# A nanobody against the nascent polypeptide-associated complex protein

A glutamate stands out at this site on the nascent polypeptide-associated complex protein, a charged side chain on a strand beside a methionine-rich helical stretch. The structures and binding changes described here all come from computation, and none is an experimental observation.

Target sequence: MFGGGGMNPRKMQQMMEQMGIDVDELDATEVVISLDDGTEVVFSDPDVTKMDARGQETYQVLGDPVERDAADAIEAAPADDSDDTDDDDAIPQGDVDIVVQRASVPEDEAREALEAADGDLAAAIDHVDE

Starting nanobody: QVQLQESGGGLVQAGGSLRLSCAASGSILGFLVLGWYRQAPGKLRELVAAIIILDIQIYADSVKGRFTISRDNAKNTVYLQMNSLKAEDTAVYYCNAIPSLRDPDGDYWGQGTQVTVSS

This is the structural model for those sequences.
């Protein structure tokens, strides 16, 4: 097999640009898709390709995603404008995540332990650790 | 490492049709560009048709309206439907797959299949 002119991917990219097809391979470290049921689909180190063809932008994401609770996205946000929903009667997701992390339990068990401990993080961790 | 194998070439009368197939030894789902090229004796290899990741199809001007490229990801196969064939379509047809445009040498080629259009 001869090398086909040696620069086929480069020639292809040039021709695509002439036709108004703009492909950009992005160096993404993470893609997060937030679902309306409160879960997230998280791609770590995915292959992400952006395509712009005639004003239609699309993204292709390839990888092995995992699902997580939306609490991880809340922890990344600045804690000023969005504190109107984690008040009072709700167990903060940050506390649930700490119990998950420290006691190595699923989120449902961590939340149940916090409810049983009346929101006391130290007691909840001790409760599930037994 | 993906290997490509073309089939479906042969001798056909002008005005006739052929369907070329390019079977890949592995998944083609994430490849950025899948395409068909051809080379007639004494000429440079030229692009015939290509599919870009989201099923955007491009064609050489000489084949527009006569040729159709398609893919079947479940079978890891790329097709070229060639209709209204002309003597000038006589060539060896090669399948090409480009996983990424960042590597100028990072594509795969098949061994080629001969298409001969008799007048």
């Amino acid at each position: 097999m001869f090398g086909g002119g040696g620069m086929n991917p480069r020639k292809m990219q040039q021709m695509m640009e002439q036709m108004g097809i703009d492909v950009d391979e992005l160096d993404a470290t993470e893609v997060v898709i937030s679902l309306d049921d409160g879960t997230e689909v998280v791609f770590s180190d995915p292959d992400v390709t952006k395509m712009d063809a005639r004003g239609q932008e699309t993204y292709q994401v390839l990888g092995d995603p995992v699902e997580r609770d939306a609490a991880d996205a809340i922890e990344a946000a600045p804690a000023d404008d969005s504190d109107d929903t984690d008040d009072d009667d709700a167990i903060p997701q940050g506390d649930v995540d700490i119990v998950v992390q420290r006691a190595s339990v699923p989120e449902d068990e961590a939340r149940e332990a916090l409810e049983a401990a009346d929101g006391d993080l130290a007691a909840a961790i001790d409760h599930v650790d037994e | 490492q993906v290997q490509l194998q073309e089939s479906g070439g042969g001798l056909v009368q002008a005005g006739g049709s052929l369907r070329l197939s390019c079977a890949a030894s592995g998944s083609i789902l994430g490849f950025l560009v899948l395409g068909w090229y051809r080379q007639a004796p004494g000429k440079l290899r030229e692009l015939v048709a290509a599919i870009i990741i989201l099923d955007i199809q491009i064609y050489a001007d000489s084949v527009k309206g006569r040729f159709t490229i398609s893919r079947d990801n479940a079978k890891n196969t790329v097709y070229l439907q060639m209709n209204s064939l002309k003597a000038e379509d006589t060539a060896v047809y090669y399948c090409n797959a480009i996983p990424s445009l960042r590597d100028p040498d990072g594509d795969y080629w098949g061994q080629g299949t001969q298409v001969t259009v008799s007048s």

Residues are numbered sequentially along each chain, not by an antibody scheme.

In the starting model, the binder's CDR3 meets that glutamate, Glu25, through Ser100, Leu101 and Arg102, while Leu32 of CDR1 lies against the target's Glu25 and Thr49. Isoleucines in CDR2 cover the target's Met16, Met19, Ile21 and Met51. Each variant is compared with the reference, the best design so far, which begins as this nanobody.

## 1. Arg102Asn

If we introduce Arg102Asn, the prediction is looser binding. In the reference, this CDR3 arginine rests on the target's Glu25, hydrogen-bonds to its backbone and forms a salt bridge with Asp27. The variant cannot be placed reliably, but a short, neutral asparagine probably lacks the reach and charge that this acidic edge favors. The mutation is dropped.

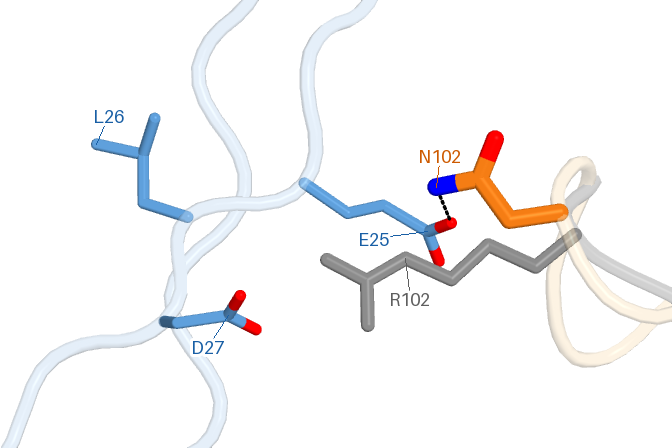
Arg102Asn near target Glu25, Leu26 and Asp27, with the old side chain gray, the new one orange and the target's residues blue. Throughout, dashed lines are the polar contacts of just the one model drawn; the text goes by what most predictions agree on, which may be fewer bonds.

## 2. Leu32Phe, Leu54Asp and Leu101Val

With Leu32Phe, Leu54Asp and Leu101Val, the binder is expected to be far looser than the reference, which stays. No dependable pose emerges. The binder's Leu101 normally fits among the target's Pro9, Met16 and Val23, a space valine may underfill. Phenylalanine adds bulk near target Glu25, and aspartate adds charge near Gln60, so any of the three could contribute.

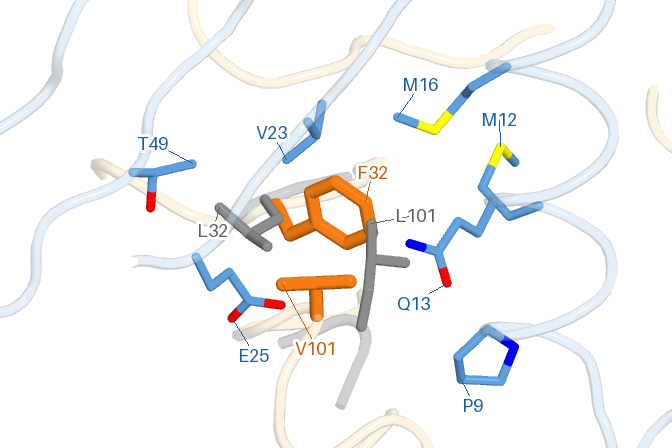
Leu101Val and Leu32Phe laid onto the earlier pose, near target Pro9, Met16, Val23, Glu25 and Thr49.

## 3. Val33Tyr, Ser100Trp and Arg102His

Combining Val33Tyr, Ser100Trp and Arg102His gives a predicted affinity loss, and the variant is set aside. Its position on the target is uncertain. Large rings replace both the valine that touches target Met12 and the serine that hydrogen-bonds to Glu25, while histidine is a short, mostly neutral substitute for the arginine paired with target Asp27. Crowding and lost polar bonds are both plausible causes.

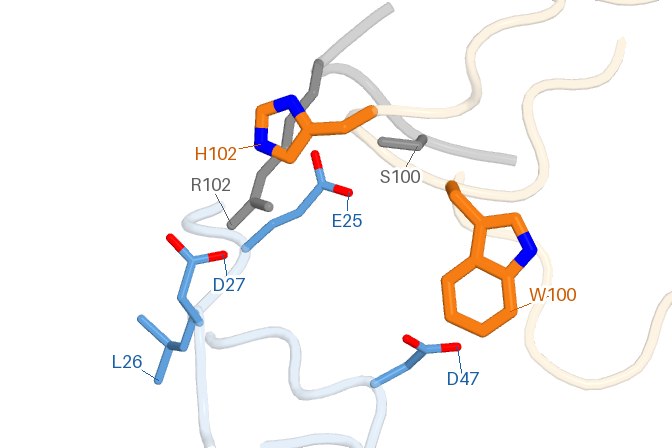
Arg102His and Ser100Trp laid onto the earlier pose, near target Glu25, Asp27 and Asp47.

## 4. Pro104Phe

After Pro104Phe, the binder is predicted to lose affinity relative to the reference, which is retained. This CDR3 proline only brushes the target from Gly6 to Arg10, and the variant has no trustworthy pose, so contacts explain little. Proline restricts the backbone and may help hold the loop in shape.

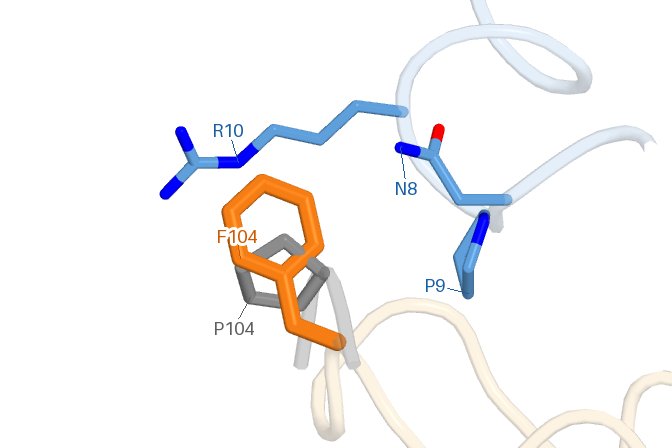
Pro104Phe near target Asn8, Pro9 and Arg10.

## 5. Leu54Glu, Arg102Leu and Asp107Ser

Introducing Leu54Glu, Arg102Leu and Asp107Ser leads to looser predicted binding, again without a settled pose. Leucine cannot keep the salt bridge to target Asp27, glutamate brings negative charge to an already acidic target, and serine shortens a side chain that lies against target Pro9. Removing Arg102 may be enough to explain the result, as variant 1 suggests. None is kept.

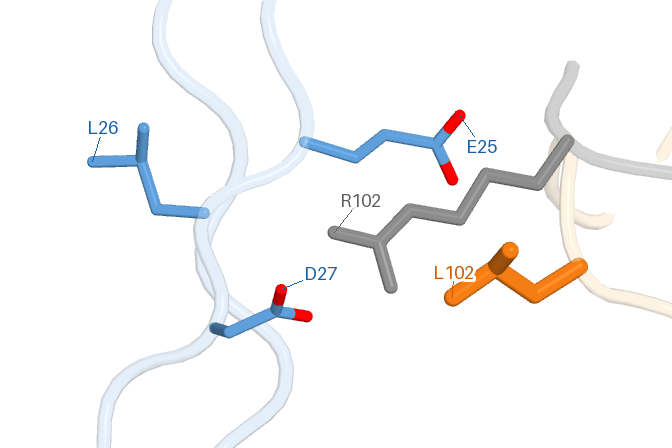
Arg102Leu laid onto the earlier pose, near target Glu25, Leu26 and Asp27.

## 6. Leu54Gln

The Leu54Gln variant is expected to bind more tightly than the reference. The original CDR2 leucine hardly reaches the target's Gln60, whereas glutamine lies against it and forms a hydrogen bond. A neutral amide seems to suit this polar neighbor, offering a partner without the charge of the aspartate and glutamate tried earlier. This variant becomes the reference.

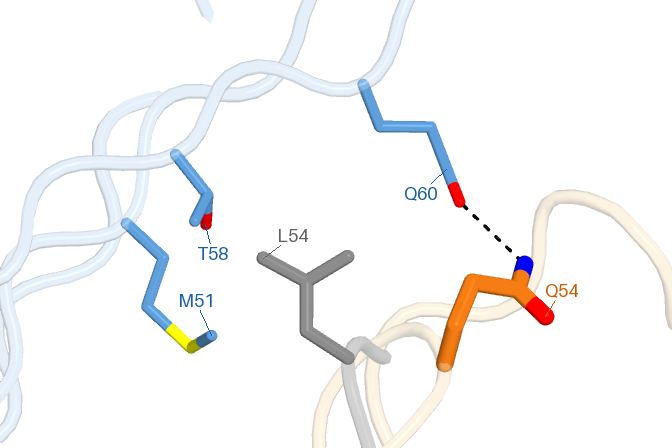
Leu54Gln near target Met51, Thr58 and Gln60.

## 7. Leu32Arg, Asn96Gln and Ser100Asn

Together, Leu32Arg, Asn96Gln and Ser100Asn produce a predicted drop in affinity. The new arginine looks well matched, forming salt bridges with the target's Glu25 and Asp47 and a hydrogen bond to Thr49. However, the binder's Asn100 loses the serine's hydrogen bond to Glu25, and its Gln96 bonds to the backbone of target Met7 instead of to Asn8.

The binder's Tyr37 also shifts from target Asn8 to Met7, its Asp107 loses a bond to Asn8, and its Leu47 leaves Met12. These losses may outweigh the new charge pairs. The reference is unchanged.

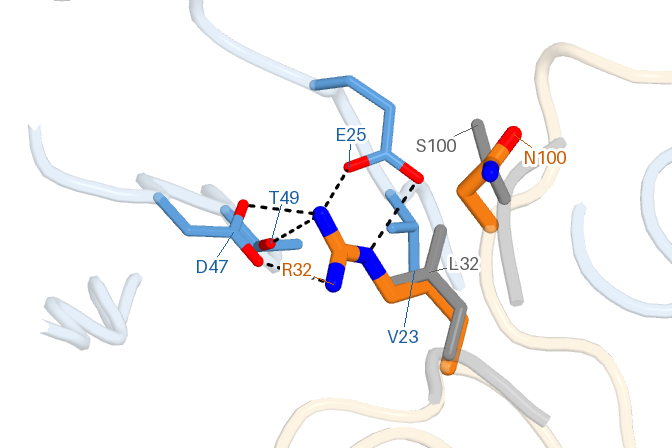
Leu32Arg and Ser100Asn near target Val23, Glu25, Asp47 and Thr49.

## 8. Gly30Arg, Leu32Lys and Pro99Arg

After Gly30Arg, Leu32Lys and Pro99Arg, the binder shows a computed gain in affinity and becomes the reference. In CDR1, Arg30 forms a salt bridge with target Asp47 and lies across Leu62, which glycine only grazed. The binder's Lys32 keeps the leucine's contact with Glu25, and adds a salt bridge to Asp47 and a hydrogen bond to Thr49. Binder position 99 has no lasting contact before or after.

Elsewhere, the binder's Arg102 gains a salt bridge with Glu25, while its Tyr37 and Asn96 lose hydrogen bonds to target Asn8 and its Gln54 loses the bond to Gln60. Better charge matching probably outweighs these losses, though no single mutation can be credited.

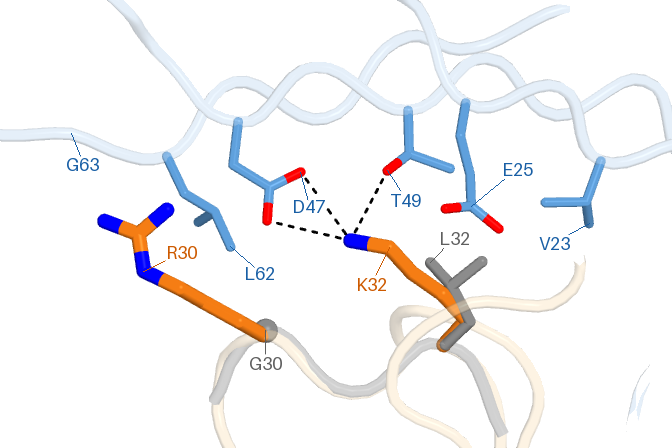
Leu32Lys and Gly30Arg near target Glu25, Asp47, Thr49 and Leu62.

## 9. Ile58Tyr, Ser100Leu and Leu101Arg

If we introduce Ile58Tyr, Ser100Leu and Leu101Arg, modelled binding becomes much looser. The binder's Arg101 abandons the leucine's site among target Pro9, Met12, Gln13 and Val23, loses its backbone bond to Glu25 and pairs with Asp47. Its Leu100 gives up the serine's hydrogen bond and settles on target Met12, Met16 and Val23, while Tyr58 touches Met15 as well as Met19.

In CDR1, Lys32 trades target Glu25 and Asp47 for Gln60, and Arg30 leaves Leu62. The likely cause is a broad rearrangement when charge is placed at a hydrophobic position. The variant is discarded.

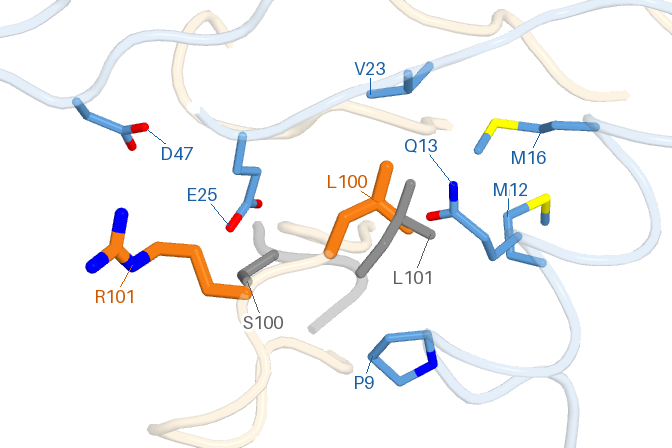
Leu101Arg and Ser100Leu, with the old binder laid onto the new pose, near target Met12, Met16, Val23, Glu25 and Asp47.

## 10. Ile53Val, Asp55Thr and Ile56Val

With Ile53Val, Asp55Thr and Ile56Val in CDR2, the binder is predicted to be tighter than the reference. Its Val53 keeps contact with target Thr49, Met51 and Gln60 and adds Val23. Its Val56 stays on Met51, which Thr55 now grazes. The binder's Arg102 loses its salt bridge to Glu25.

Smaller branched side chains may seat the loop better against the strands, and removing an aspartate may ease repulsion from the acidic target. All three mutations enter the reference.

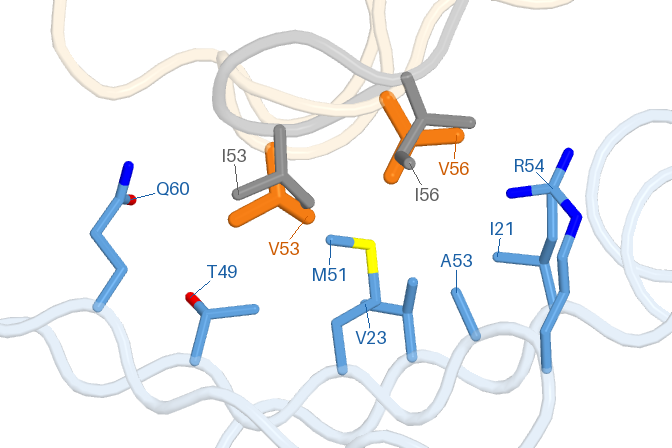
Ile53Val and Ile56Val near target Ile21, Val23, Thr49, Met51 and Gln60.

## 11. Leu101Thr

Leu101Thr brings a predicted affinity loss and is not adopted. Threonine keeps the backbone hydrogen bond to target Glu25 and adds another bond to that residue, but gives up the leucine's packing against Pro9, Met12, Gln13, Met16 and Val23. With only one position changed, the inference is fairly direct: filling this largely hydrophobic pocket is worth more than the extra polar bond.

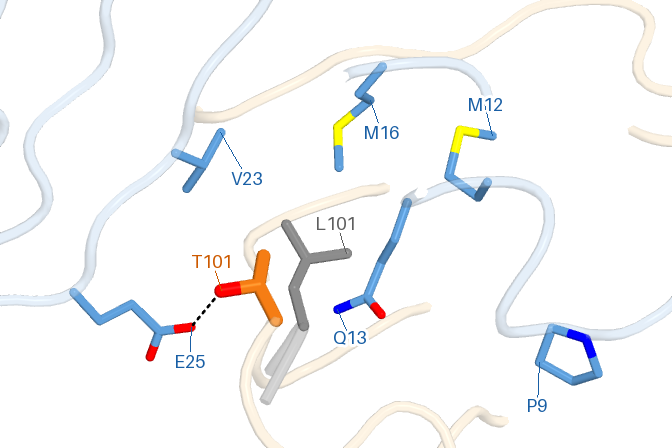
Leu101Thr near target Pro9, Met12, Gln13, Met16, Val23 and Glu25.

## 12. Ile58Leu, Ser100Arg and Pro104Ile

After Ile58Leu, Ser100Arg and Pro104Ile, the binder is expected to show lower affinity than the reference, which stands. Its Leu58 keeps target Met19 and adds Ile21, and its Arg102 gains a backbone bond to Glu25. Yet Arg100, despite its complementary charge, only skims Glu25 where serine made a hydrogen bond, and Ile104 scarcely meets target Pro9. The lost serine bond or the missing proline could account for the decline.

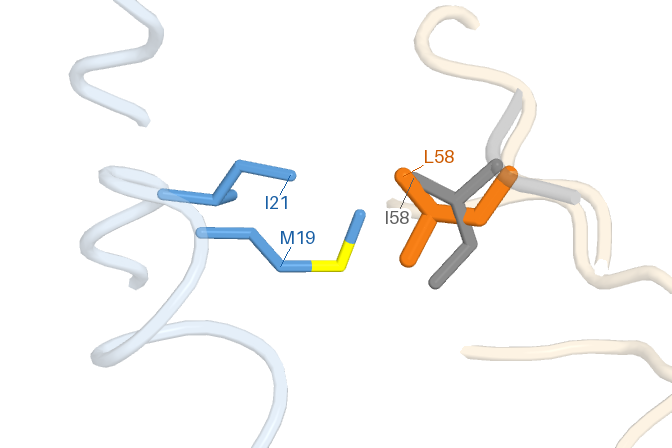
Ile58Leu near target Met19 and Ile21.

## 13. Ser100Thr

Introducing Ser100Thr leaves predicted binding about steady. Threonine preserves the hydrogen bond to the target's Glu25, and its extra methyl group makes no evident difference. A small side chain bearing a hydroxyl appears to be what this position needs. The reference keeps serine.

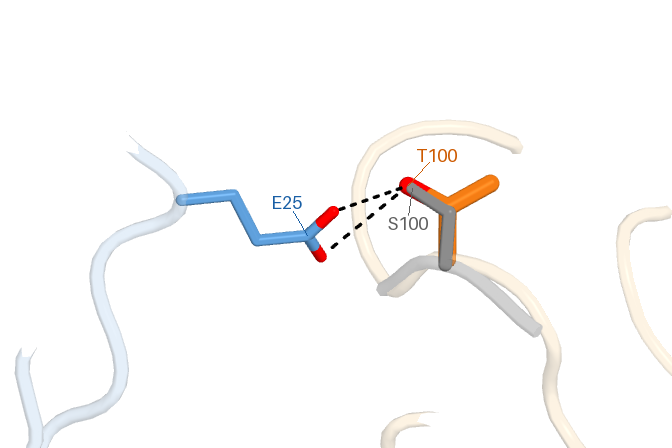
Ser100Thr beside target Glu25.

## 14. Leu101Trp, Pro104Val and Gly106Val

The variant carrying Leu101Trp, Pro104Val and Gly106Val is modelled as far looser than the reference and is dropped. Tryptophan retains target Gln13, Met16, Val23 and the backbone bond to Glu25, but loses Pro9 and Met12. The binder's Val104 now rests on Pro9, while its Val106 loses the glycine's faint contact there. The ring may fit the pocket poorly, and replacing both a proline and a glycine may distort CDR3.

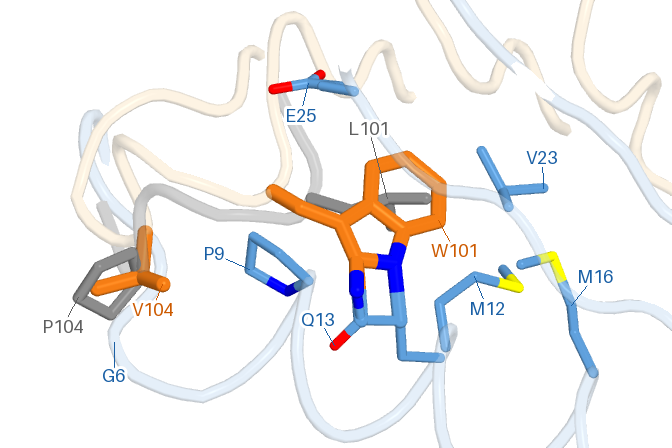
Leu101Trp and Pro104Val near target Pro9, Met12, Gln13, Met16, Val23 and Glu25.

## 15. Leu29Ile, Arg30Thr and Val56Leu

Leu29Ile, Arg30Thr and Val56Leu together give roughly equal predicted affinity, so the reference stays. The binder's Thr30 loses the salt bridge to target Asp47 and most contact with Leu62, which its Ile29 now covers. In CDR2, Leu56 adds target Ile21 and Ile52 gains Met51. The new packing may offset the lost charge pair, or that pair may matter little.

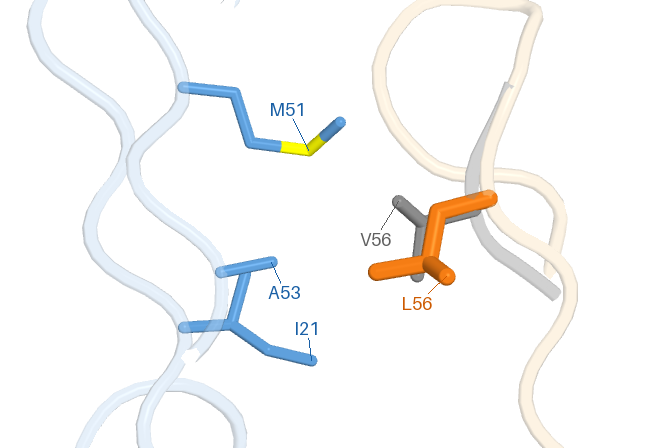
Val56Leu near target Ile21, Met51 and Ala53.

## 16. Ile58Gly

After Ile58Gly, the binder shows a large computed loss in affinity, and the mutation is not kept. The isoleucine covers the target's Met19, which glycine can hardly reach. The binder's Ile98 also loses target Pro9, suggesting that the missing side chain, or the added backbone flexibility, unsettles more than one contact.

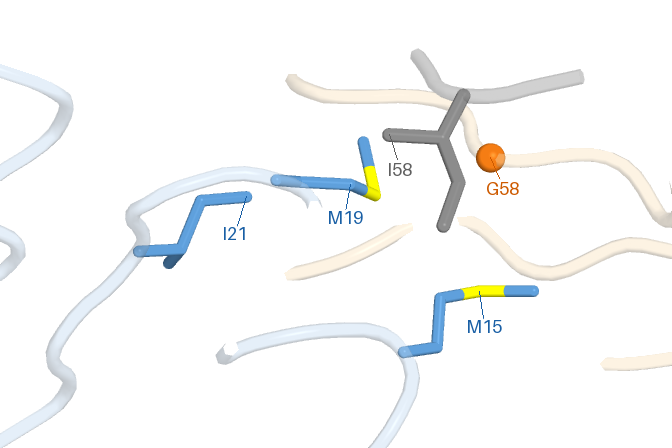
Ile58Gly near target Met15, Met19 and Ile21.

## What this target wants

The best design overall is variant 10, which carries Gly30Arg, Leu32Lys, Ile53Val, Leu54Gln, Asp55Thr, Ile56Val and Pro99Arg. It is predicted to bind far better than the starting nanobody, with moderate confidence in the modelled interface.

Final nanobody: QVQLQESGGGLVQAGGSLRLSCAASGSILRFKVLGWYRQAPGKLRELVAAIIVQTVQIYADSVKGRFTISRDNAKNTVYLQMNSLKAEDTAVYYCNAIRSLRDPDGDYWGQGTQVTVSS

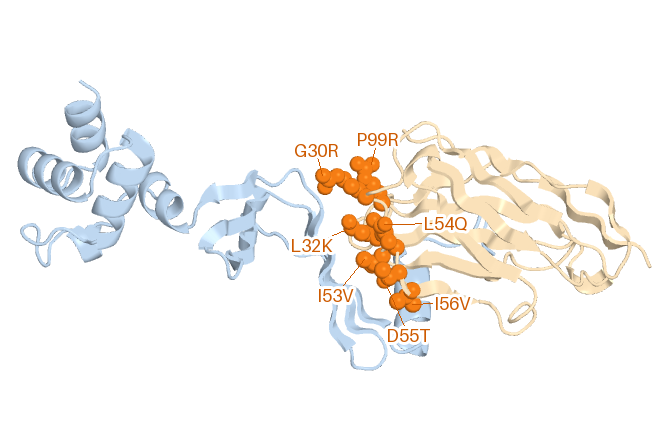
The whole final complex, with the target pale blue, the binder pale orange and the side chains that differ from the start as orange spheres.

The predictions favor a hydrophobic center. The binder's Leu101 fills the pocket around target Met12, Met16 and Val23, and its Ile58 covers Met19, each supported by a single-mutation comparison. Binder Val33, Leu47, Ile52 and Ile98 add packing on the helical stretch, while compact valines at 53 and 56 meet target Met51.

Along the acidic edge, they favor Arg102 facing target Asp27, serine or threonine at binder position 100 for Glu25, and positive charge in CDR1 toward Asp47. That charge comes from Lys32 and Arg30, although the arginine appears replaceable alongside other changes. Glutamine is preferred to leucine at binder position 54, even though its hydrogen bond does not persist.

The predictions argue against stripping the side chain from binder position 58, making 101 polar, or replacing Arg102 or Pro104. Variants with aromatic bulk at 100 or 101, or an acid at 54, also fare poorly, though only in combination with other mutations. New salt bridges appear most useful when the hydrophobic center and the hydrogen bonds to target Glu25 stay intact.